# Fitting a helical minibinder to ribosomal protein L18e

How does a binder cover an oily patch surrounded by charges? Nonpolar side chains gain from being shielded from water, while charged groups pay for burial unless they find partners. This site on the archaeal 50S ribosomal protein L18e presents both side by side.

Target sequence: MKEKKENKNSKSAFWERAFSLLQKPRRSKKGMNLSRLSSITKEGDTVLVTDKLLGSGKMTHKLTIACDRFSASASALLKKAGCKVQSIAQLRKENPKGTGVMLVK

Starting minibinder, 90 residues: SDDEDIRFNALTELVIVFVEELIEDLKKGKAKKADVRTLKRMLKSQKNDELEKLFKKYIKVFKKNPKNFKEMIKLLKKIIKVLKKLLKQQ

Backbone model:
């Protein structure tokens, strides 16, 4: 380890924050529509969405999206727009540090 | 109405991935206190008595000899079996 520091107390601060957000009660989350997701992202971004993806609005970029709660219409629209859609666990396996991943809530 | 939800059990699956990574670290002779604290928090999220009992055994082994990798890996594999059982429940 370059820093050789024990004060790195976890494998990834990103994944600890993501885990915490995923534990939040569902009633406190109103859903993320595709237009909002599109407005905060850029072509080629990798995003982890901790809220439910809703099938309203339009996706205007190609993204890699990790989310474990989709409306069926959201999933279909994202695939039609050319997005790579995957589970959050799969993203964790591919990117254990969370490097370059945008955490969206 | 918009549609049916598509769901995965992200929390339990993330715990499984973390435990699998711990096993690989132990096979390389790497054991960190911070990972034990993270394991505790992640297993508590599952609210399961069997996982709690297995973690208590794990922490006892770790405290007695944090280089007893064989026994620690054995316990982590049992934890994975319980977590996979939880994934199969409705």
């Amino acid at each position: 380890m370059k820093e050789k520091k024990e004060n790195k107390n976890s494998k990834s601060a990103f994944w600890e924050r993501a885990f915490s957000l995923l534990q939040k009660p569902r009633r406190s989350k109103k859903g993320m529509n595709l237009s909002r997701l599109s407005s905060i992202t850029k072509e080629g971004d990798t995003v982890l969405v901790t809220d439910k993806l809703l099938g309203s609005g339009k996706m205007t970029h190609k993204l890699t999206i990790a989310c474990d709660r989709f409306s069926a219409s959201a999933s279909a629209l994202l695939k039609k727009a050319g997005c790579k859609v995957q589970s959050i666990a799969q993203l964790r396996k591919e990117n254990p540090k969370g490097t370059g991943v945008m955490l969206v809530k | 109405s918009d549609d049916e939800d598509i769901r995965f059990n992200a929390l339990t699956e993330l715990v499984i991935v973390f435990v699998e990574e711990l096993i690989e670290d132990l096979k390389k002779g790497k054991a960190k206190k911070a990972d034990v604290r993270t394991l505790k928090r992640m297993l508590k999220s599952q609210k399961n008595d069997e996982l709690e009992k297995l973690f208590k055994k794990y922490i006892k082994v770790f405290k007695k000899n944090p280089k007893n990798f064989k026994e620690m890996i054995k316990l982590l594999k049992k934890i994975i079996k319980v977590l996979k059982k939880l994934l199969k429940q409705q």

The target's helices supply nonpolar W15, F19, L22 and I88 alongside charged E16 and R92, and its loops add K11, K52, D68 and R69. The binder meets them with its first two helices. Below, residues belong to the binder unless marked as the target's.

All structures and outcomes here come from computation, not from experiment. Each design is made from, and compared with, the best so far, called the incumbent.

## 1. L11W

Problem: What happens when L11W puts a large aromatic ring into helix 1?

Solution: Predicted affinity falls sharply. L11 rests against target F19, L22 and Q23, whereas the tryptophan design cannot be placed reliably on the target. The indole is probably too bulky to fit well.

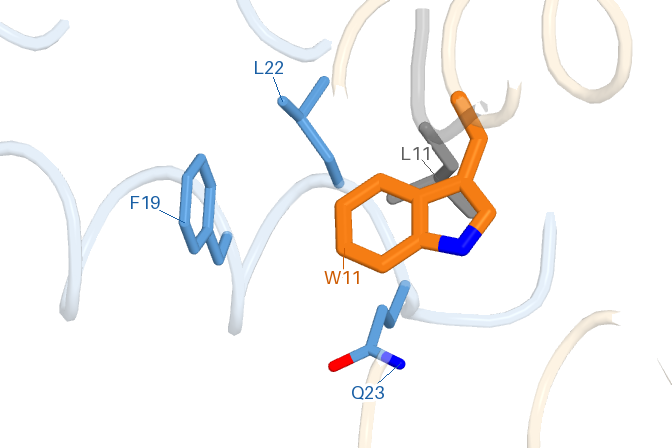
L11W beside target F19, L22 and Q23, with the old side chain gray, the new one orange and target residues blue. The close-ups each come from a single predicted structure, whose polar contacts are dashed; the text goes by what most predictions agree on, which may be fewer bonds.

## 2. L11N

Problem: How does a small polar amide, L11N, fare there?

Solution: This is a far poorer predicted binder. N11 keeps no consistent hold on the target, while L14 loses target W15 and F18 loses target K11. An amide seems a poor replacement for leucine's nonpolar surface.

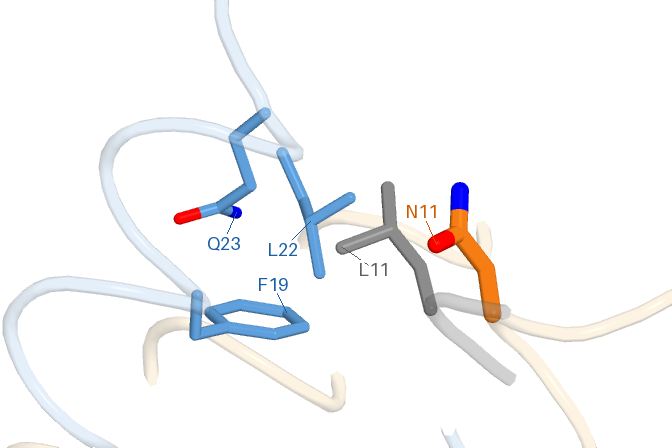
L11N with target F19, L22 and Q23.

## 3. F18Y

Problem: What does F18Y, adding a hydroxyl in helix 1, do?

Solution: Predicted affinity is essentially unchanged, and the incumbent stays. Either ring lies against target K11, and the hydroxyl finds no evident partner. S45 gains contact with target Q23, without apparent benefit.

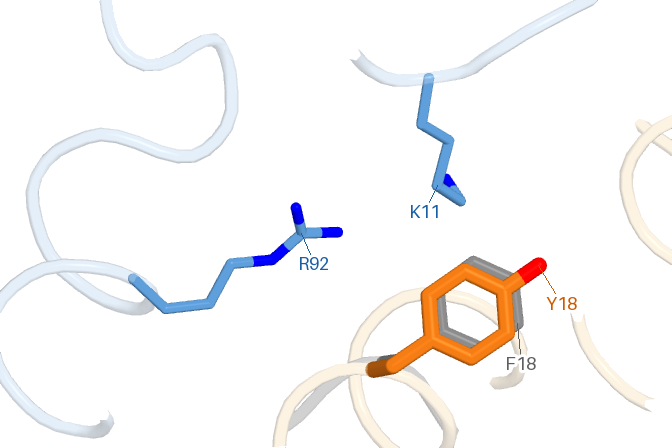
F18Y near target K11 and R92.

## 4. D3N, V15Y and F18Y

Problem: What if helix 1 receives D3N, V15Y and F18Y together?

Solution: The combination is predicted to impair binding severely. In the incumbent, D3 hydrogen-bonds to target S71, S73 and the A72 backbone, and V15 meets target F19. The new complex is too uncertain to interpret. Since F18Y alone is neutral, suspicion falls on the lost charge at position 3 or the added bulk at 15.

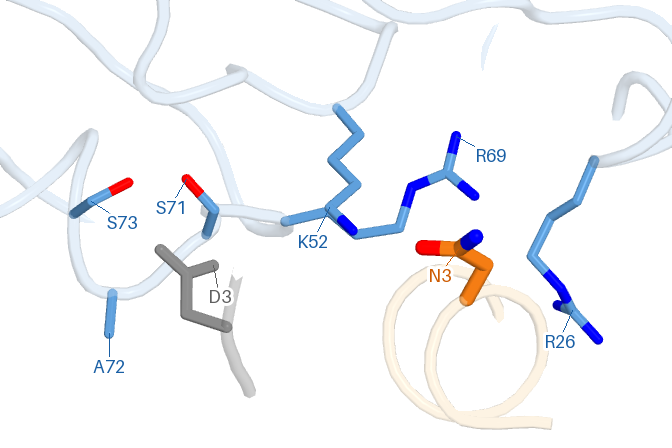
D3N overlaid on the earlier design's pose, with target K52, R69, S71, A72 and S73.

## 5. K32Y

Problem: How does K32Y, exchanging charge for a ring in a binder loop, turn out?

Solution: Predicted affinity rises, and this design becomes the incumbent. The lysine has no regular partner, but tyrosine leans on target E6. That added surface may outweigh two contacts that disappear, F18 with target K11 and A34 with target N9.

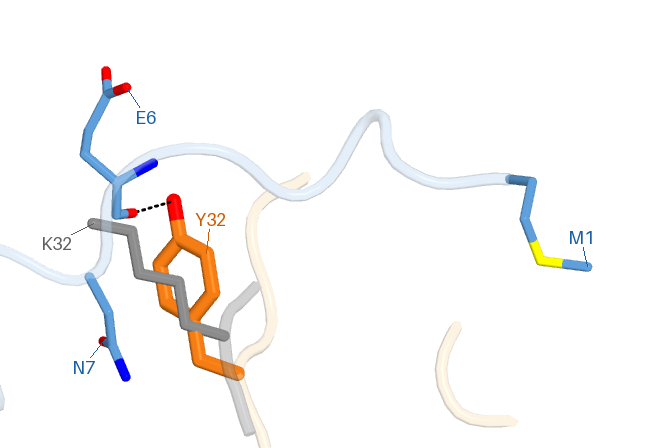
K32Y alongside target M1, E6 and N7.

## 6. R7W, L11I and E13L

Problem: What follows when R7W, L11I and E13L make helix 1 more hydrophobic?

Solution: Predicted affinity is much lower. W7 meets target L22 and R69, removing a positive charge from beside target R26 and R69. I11 keeps leucine's partners, while L13 only grazes target A89, on which E13 rests. The binder shifts, and L14 loses target F19. No single edit can be blamed, but relieving apparent repulsion evidently guarantees nothing.

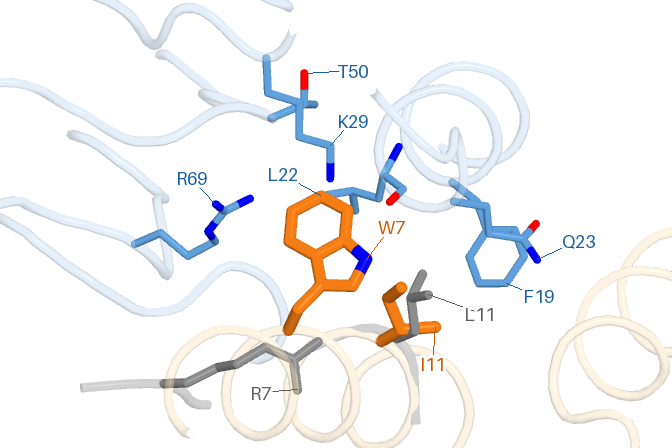
R7W and L11I, with the old binder overlaid on the new pose, among target F19, L22, Q23 and R69.

## 7. F18H

Problem: How does F18H, a smaller and polar ring in helix 1, compare?

Solution: It is predicted to improve binding and is carried forward. F18 only brushes target R92, whereas H18 hydrogen-bonds to it. An unprotonated imidazole nitrogen can accept a bond from arginine, plausibly in a geometry that tyrosine does not offer. The binder also moves: D3 gains a salt bridge to target K52, and S45 draws away from target F19.

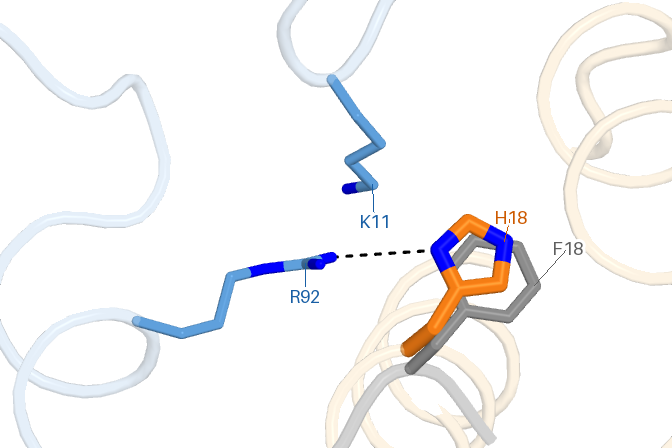
F18H with target K11 and R92.

## 8. A10D, L14V and D35Q

Problem: What comes of A10D and L14V in helix 1, with D35Q in helix 2?

Solution: Predicted affinity falls steeply. A10 sits against target D68, but D10 does not, perhaps because the carboxylates repel. V14 gives up target W15 and R92 while reaching target A89, and Q35 settles against target K11. The binder shifts, breaking the D3 bridge to target K52. This design alone cannot apportion the damage.

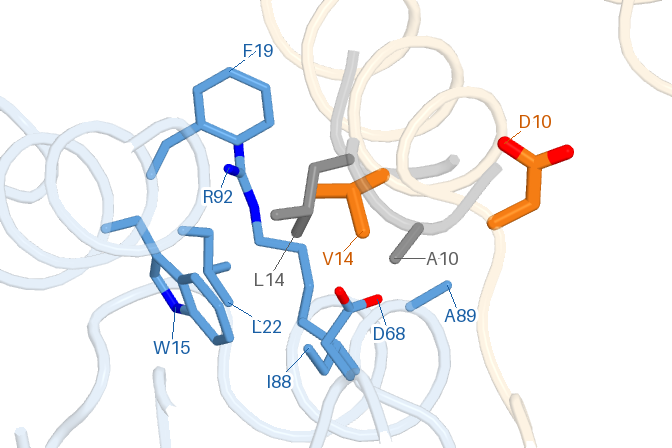
L14V and A10D amid target W15, F19, D68, I88, A89 and R92.

## 9. R7K

Problem: R7K exchanges one positive side chain for another in helix 1. What is the result?

Solution: The design is a much poorer predicted binder. In this incumbent, R7 forms a salt bridge with target D68 and hydrogen-bonds to the backbone of target L22 and T50. Lysine loses these bonds, lying against target R69 and near positive target R26 as the binder moves. Arginine's flat, many-donor guanidinium appears to matter beyond its charge.

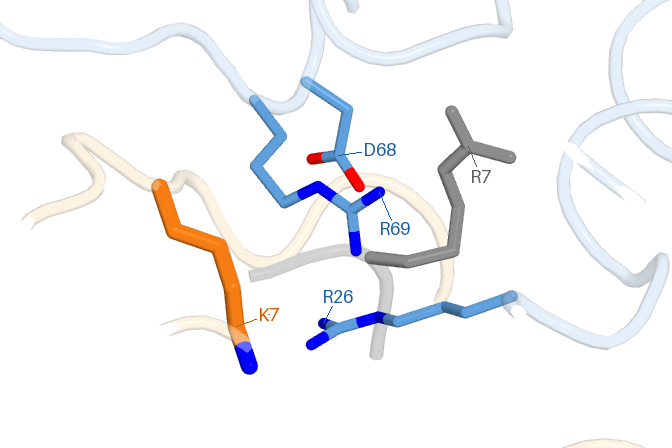
R7K, with the old binder superposed on the new pose, near target R26, D68 and R69.

## 10. L11R

Problem: What does the long, charged side chain of L11R bring to helix 1?

Solution: Predicted affinity is far lower. In a shifted complex, R11 hydrogen-bonds to the backbone of target L22 but forfeits leucine's packing with target F19, L22 and Q23. The polar bond apparently cannot repay that loss.

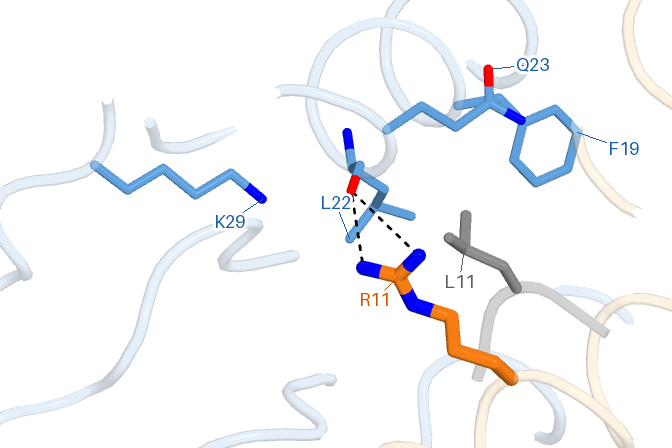
L11R beside target F19, L22, Q23 and K29.

## 11. V15W

Problem: How does helix 1 respond to the enlargement V15W?

Solution: The edit is predicted to impair binding greatly. Valine touches target F19, while tryptophan finds no lasting contact. The binder repositions, and R7 loses its packing against target L22. Limited room is a likely explanation, consistent with the design containing V15Y.

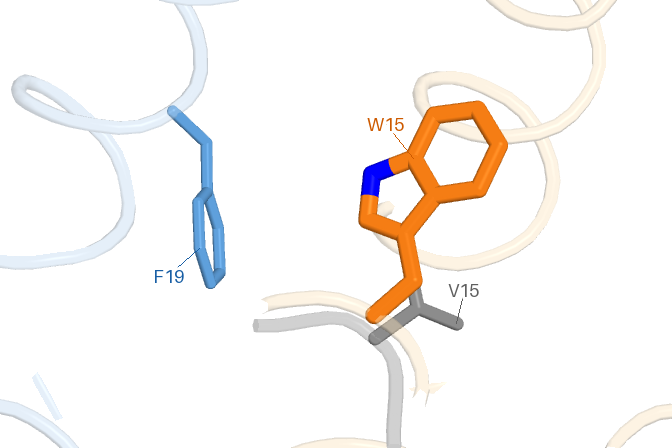
V15W next to target F19.

## 12. L11K

Problem: What about a flexible amine in helix 1, through L11K?

Solution: Predicted affinity falls a long way. K11 holds none of leucine's partners, and the binder slides into an arrangement with new backbone bonds to target F70 and A72. As with asparagine and arginine, a water-loving group seems unsuited to target F19 and L22.

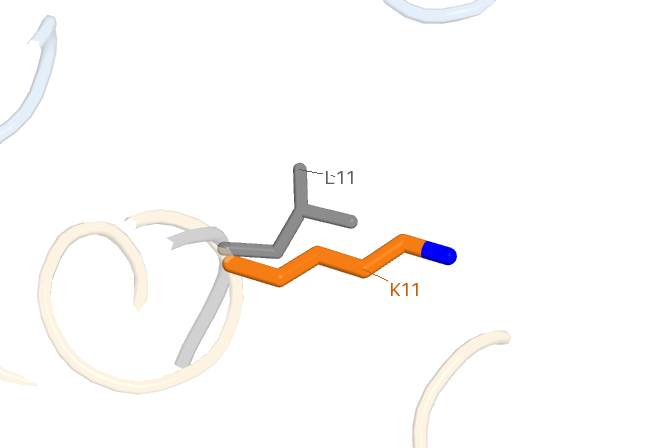
L11K, with the old binder overlaid on the new pose and no target residue near enough to draw.

## 13. L14V

Problem: What does L14V, shortening a helix 1 side chain, do alone?

Solution: It makes a far poorer predicted binder. Leucine spans target W15, F19, I88 and R92. Of these, valine retains only target F19 and I88, and the binder shifts. Reach seems essential here, and this edit could suffice to explain design 8.

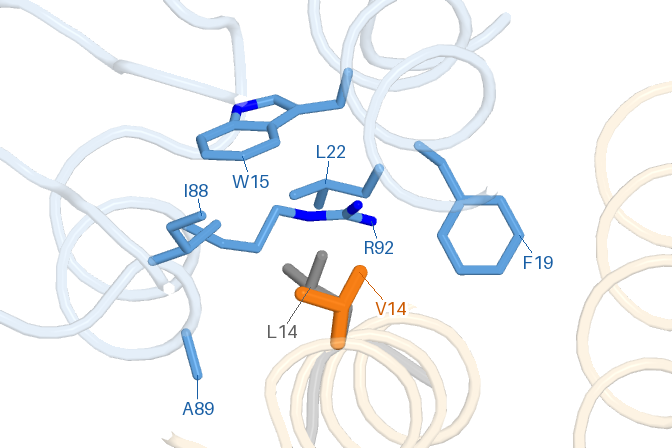
L14V among target W15, F19, I88 and R92.

## 14. S45L

Problem: How does S45L, adding nonpolar surface to helix 2, fare?

Solution: Predicted affinity is much lower. Serine merely skims target F19 and Q23, while leucine presses against both. That looks favorable, so the contacts do not explain the result.

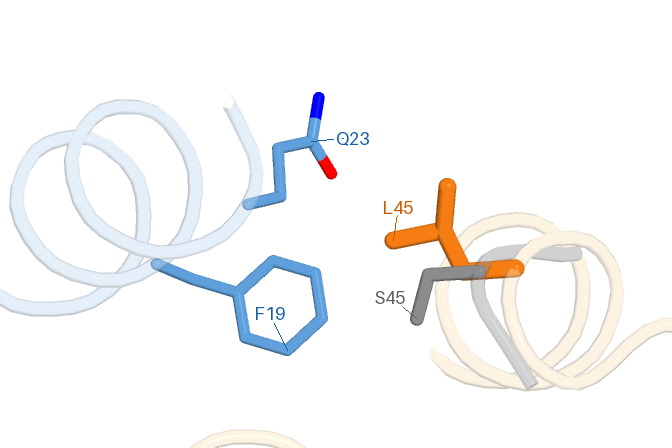
S45L with target F19 and Q23.

## 15. L11W

Problem: What does L11W do now that the incumbent carries Y32 and H18?

Solution: Again, predicted affinity falls sharply. This time W11 can be placed, touching target L22 and Q23 but missing target F19, and D3 loses its bridge to target K52. Shape, as well as hydrophobicity, appears to govern position 11.

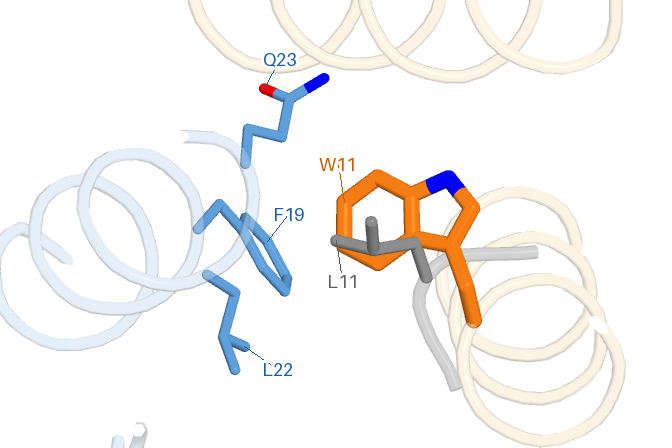
L11W alongside target F19, L22 and Q23.

## 16. Y32S

Problem: What happens when Y32S trims the loop's ring to a small hydroxyl side chain?

Solution: Predicted affinity holds about level, so the incumbent keeps Y32. By now that tyrosine has no persistent partner, and serine only just reaches target K8. Tyrosine's earlier advantage may have faded with the shift that accompanies F18H.

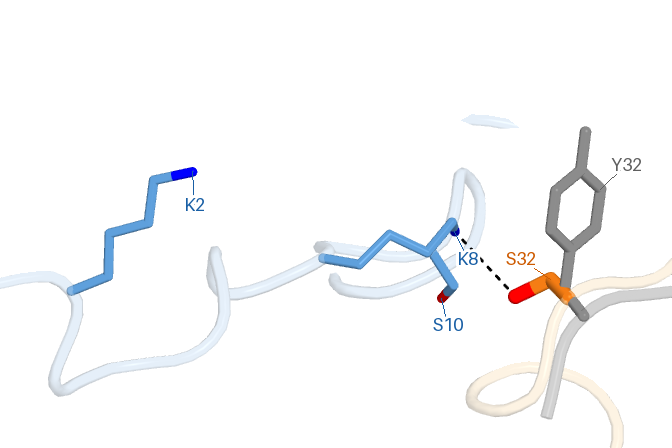
Y32S near target K2, K8 and S10.

## 17. L11I, E21F and T38L

Problem: What comes of L11I and E21F in helix 1, with T38L in helix 2?

Solution: Predicted affinity is higher, and all three edits enter the incumbent. I11 retains target F19 and L22. F21 trades glutamate's salt bridge with target R92 for packing against target K11, R92 and P96. L38 gives up threonine's hydrogen bond to target E16 but lies against both target E16 and F19. Meanwhile, target F19 loses L14 and V15 and gains R41.

Covering the hydrocarbon stems of charged residues plausibly helps, though no edit can be credited separately. L11I also appears in design 6, with the opposite outcome.

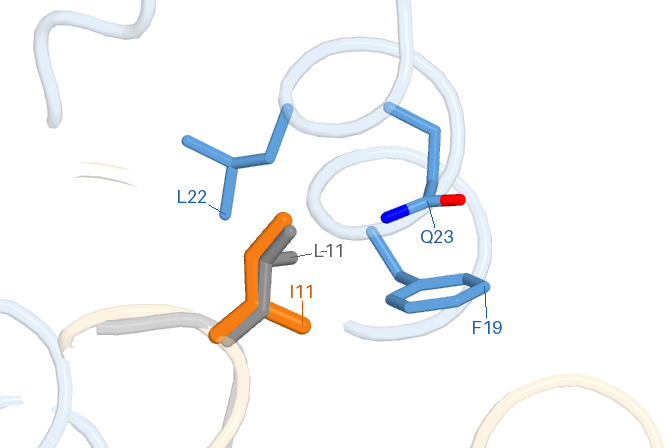
L11I with target F19, L22 and Q23.

## What the target wants

Design 17 is the best overall. Carrying L11I, F18H, E21F, K32Y and T38L, it is a far better predicted binder than the start.

Final sequence: SDDEDIRFNAITELVIVHVEFLIEDLKKGKAYKADVRLLKRMLKSQKNDELEKLFKKYIKVFKKNPKNFKEMIKLLKKIIKVLKKLLKQQ

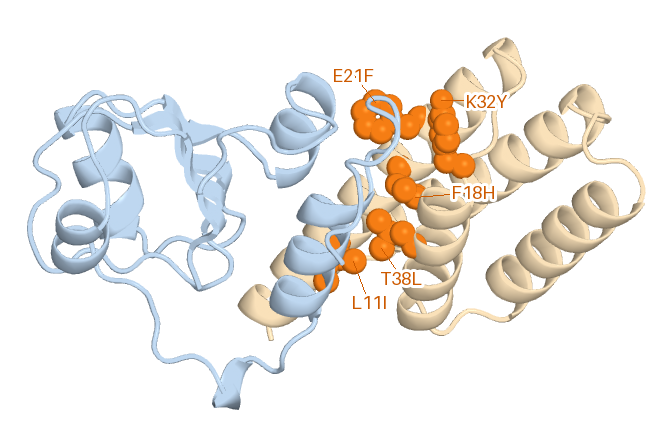
The whole final complex, with the target pale blue, the binder pale orange and side chains that differ from the start as orange spheres.

The predictions favor a closely fitted aliphatic face on helix 1: leucine or, in the final combination, isoleucine at 11 against target F19 and L22, leucine at 14 reaching target W15 and I88, and compact valine at 15. Around it they favor precisely placed polar groups, with arginine at 7 for target D68 and nearby backbone, and histidine at 18 for target R92.

Less directly, they support aspartate at 3 near target K52, alanine at 10 beside target D68, and nonpolar cover from phenylalanine at 21 and leucine at 38. Loop position 32 accepts tyrosine or serine.

They disfavor polar or charged residues at 11, tryptophan at 11 or 15, valine at 14, lysine at 7 and leucine at 45. On this target, a side chain of the same chemical class is no safe substitute unless its length and shape also fit.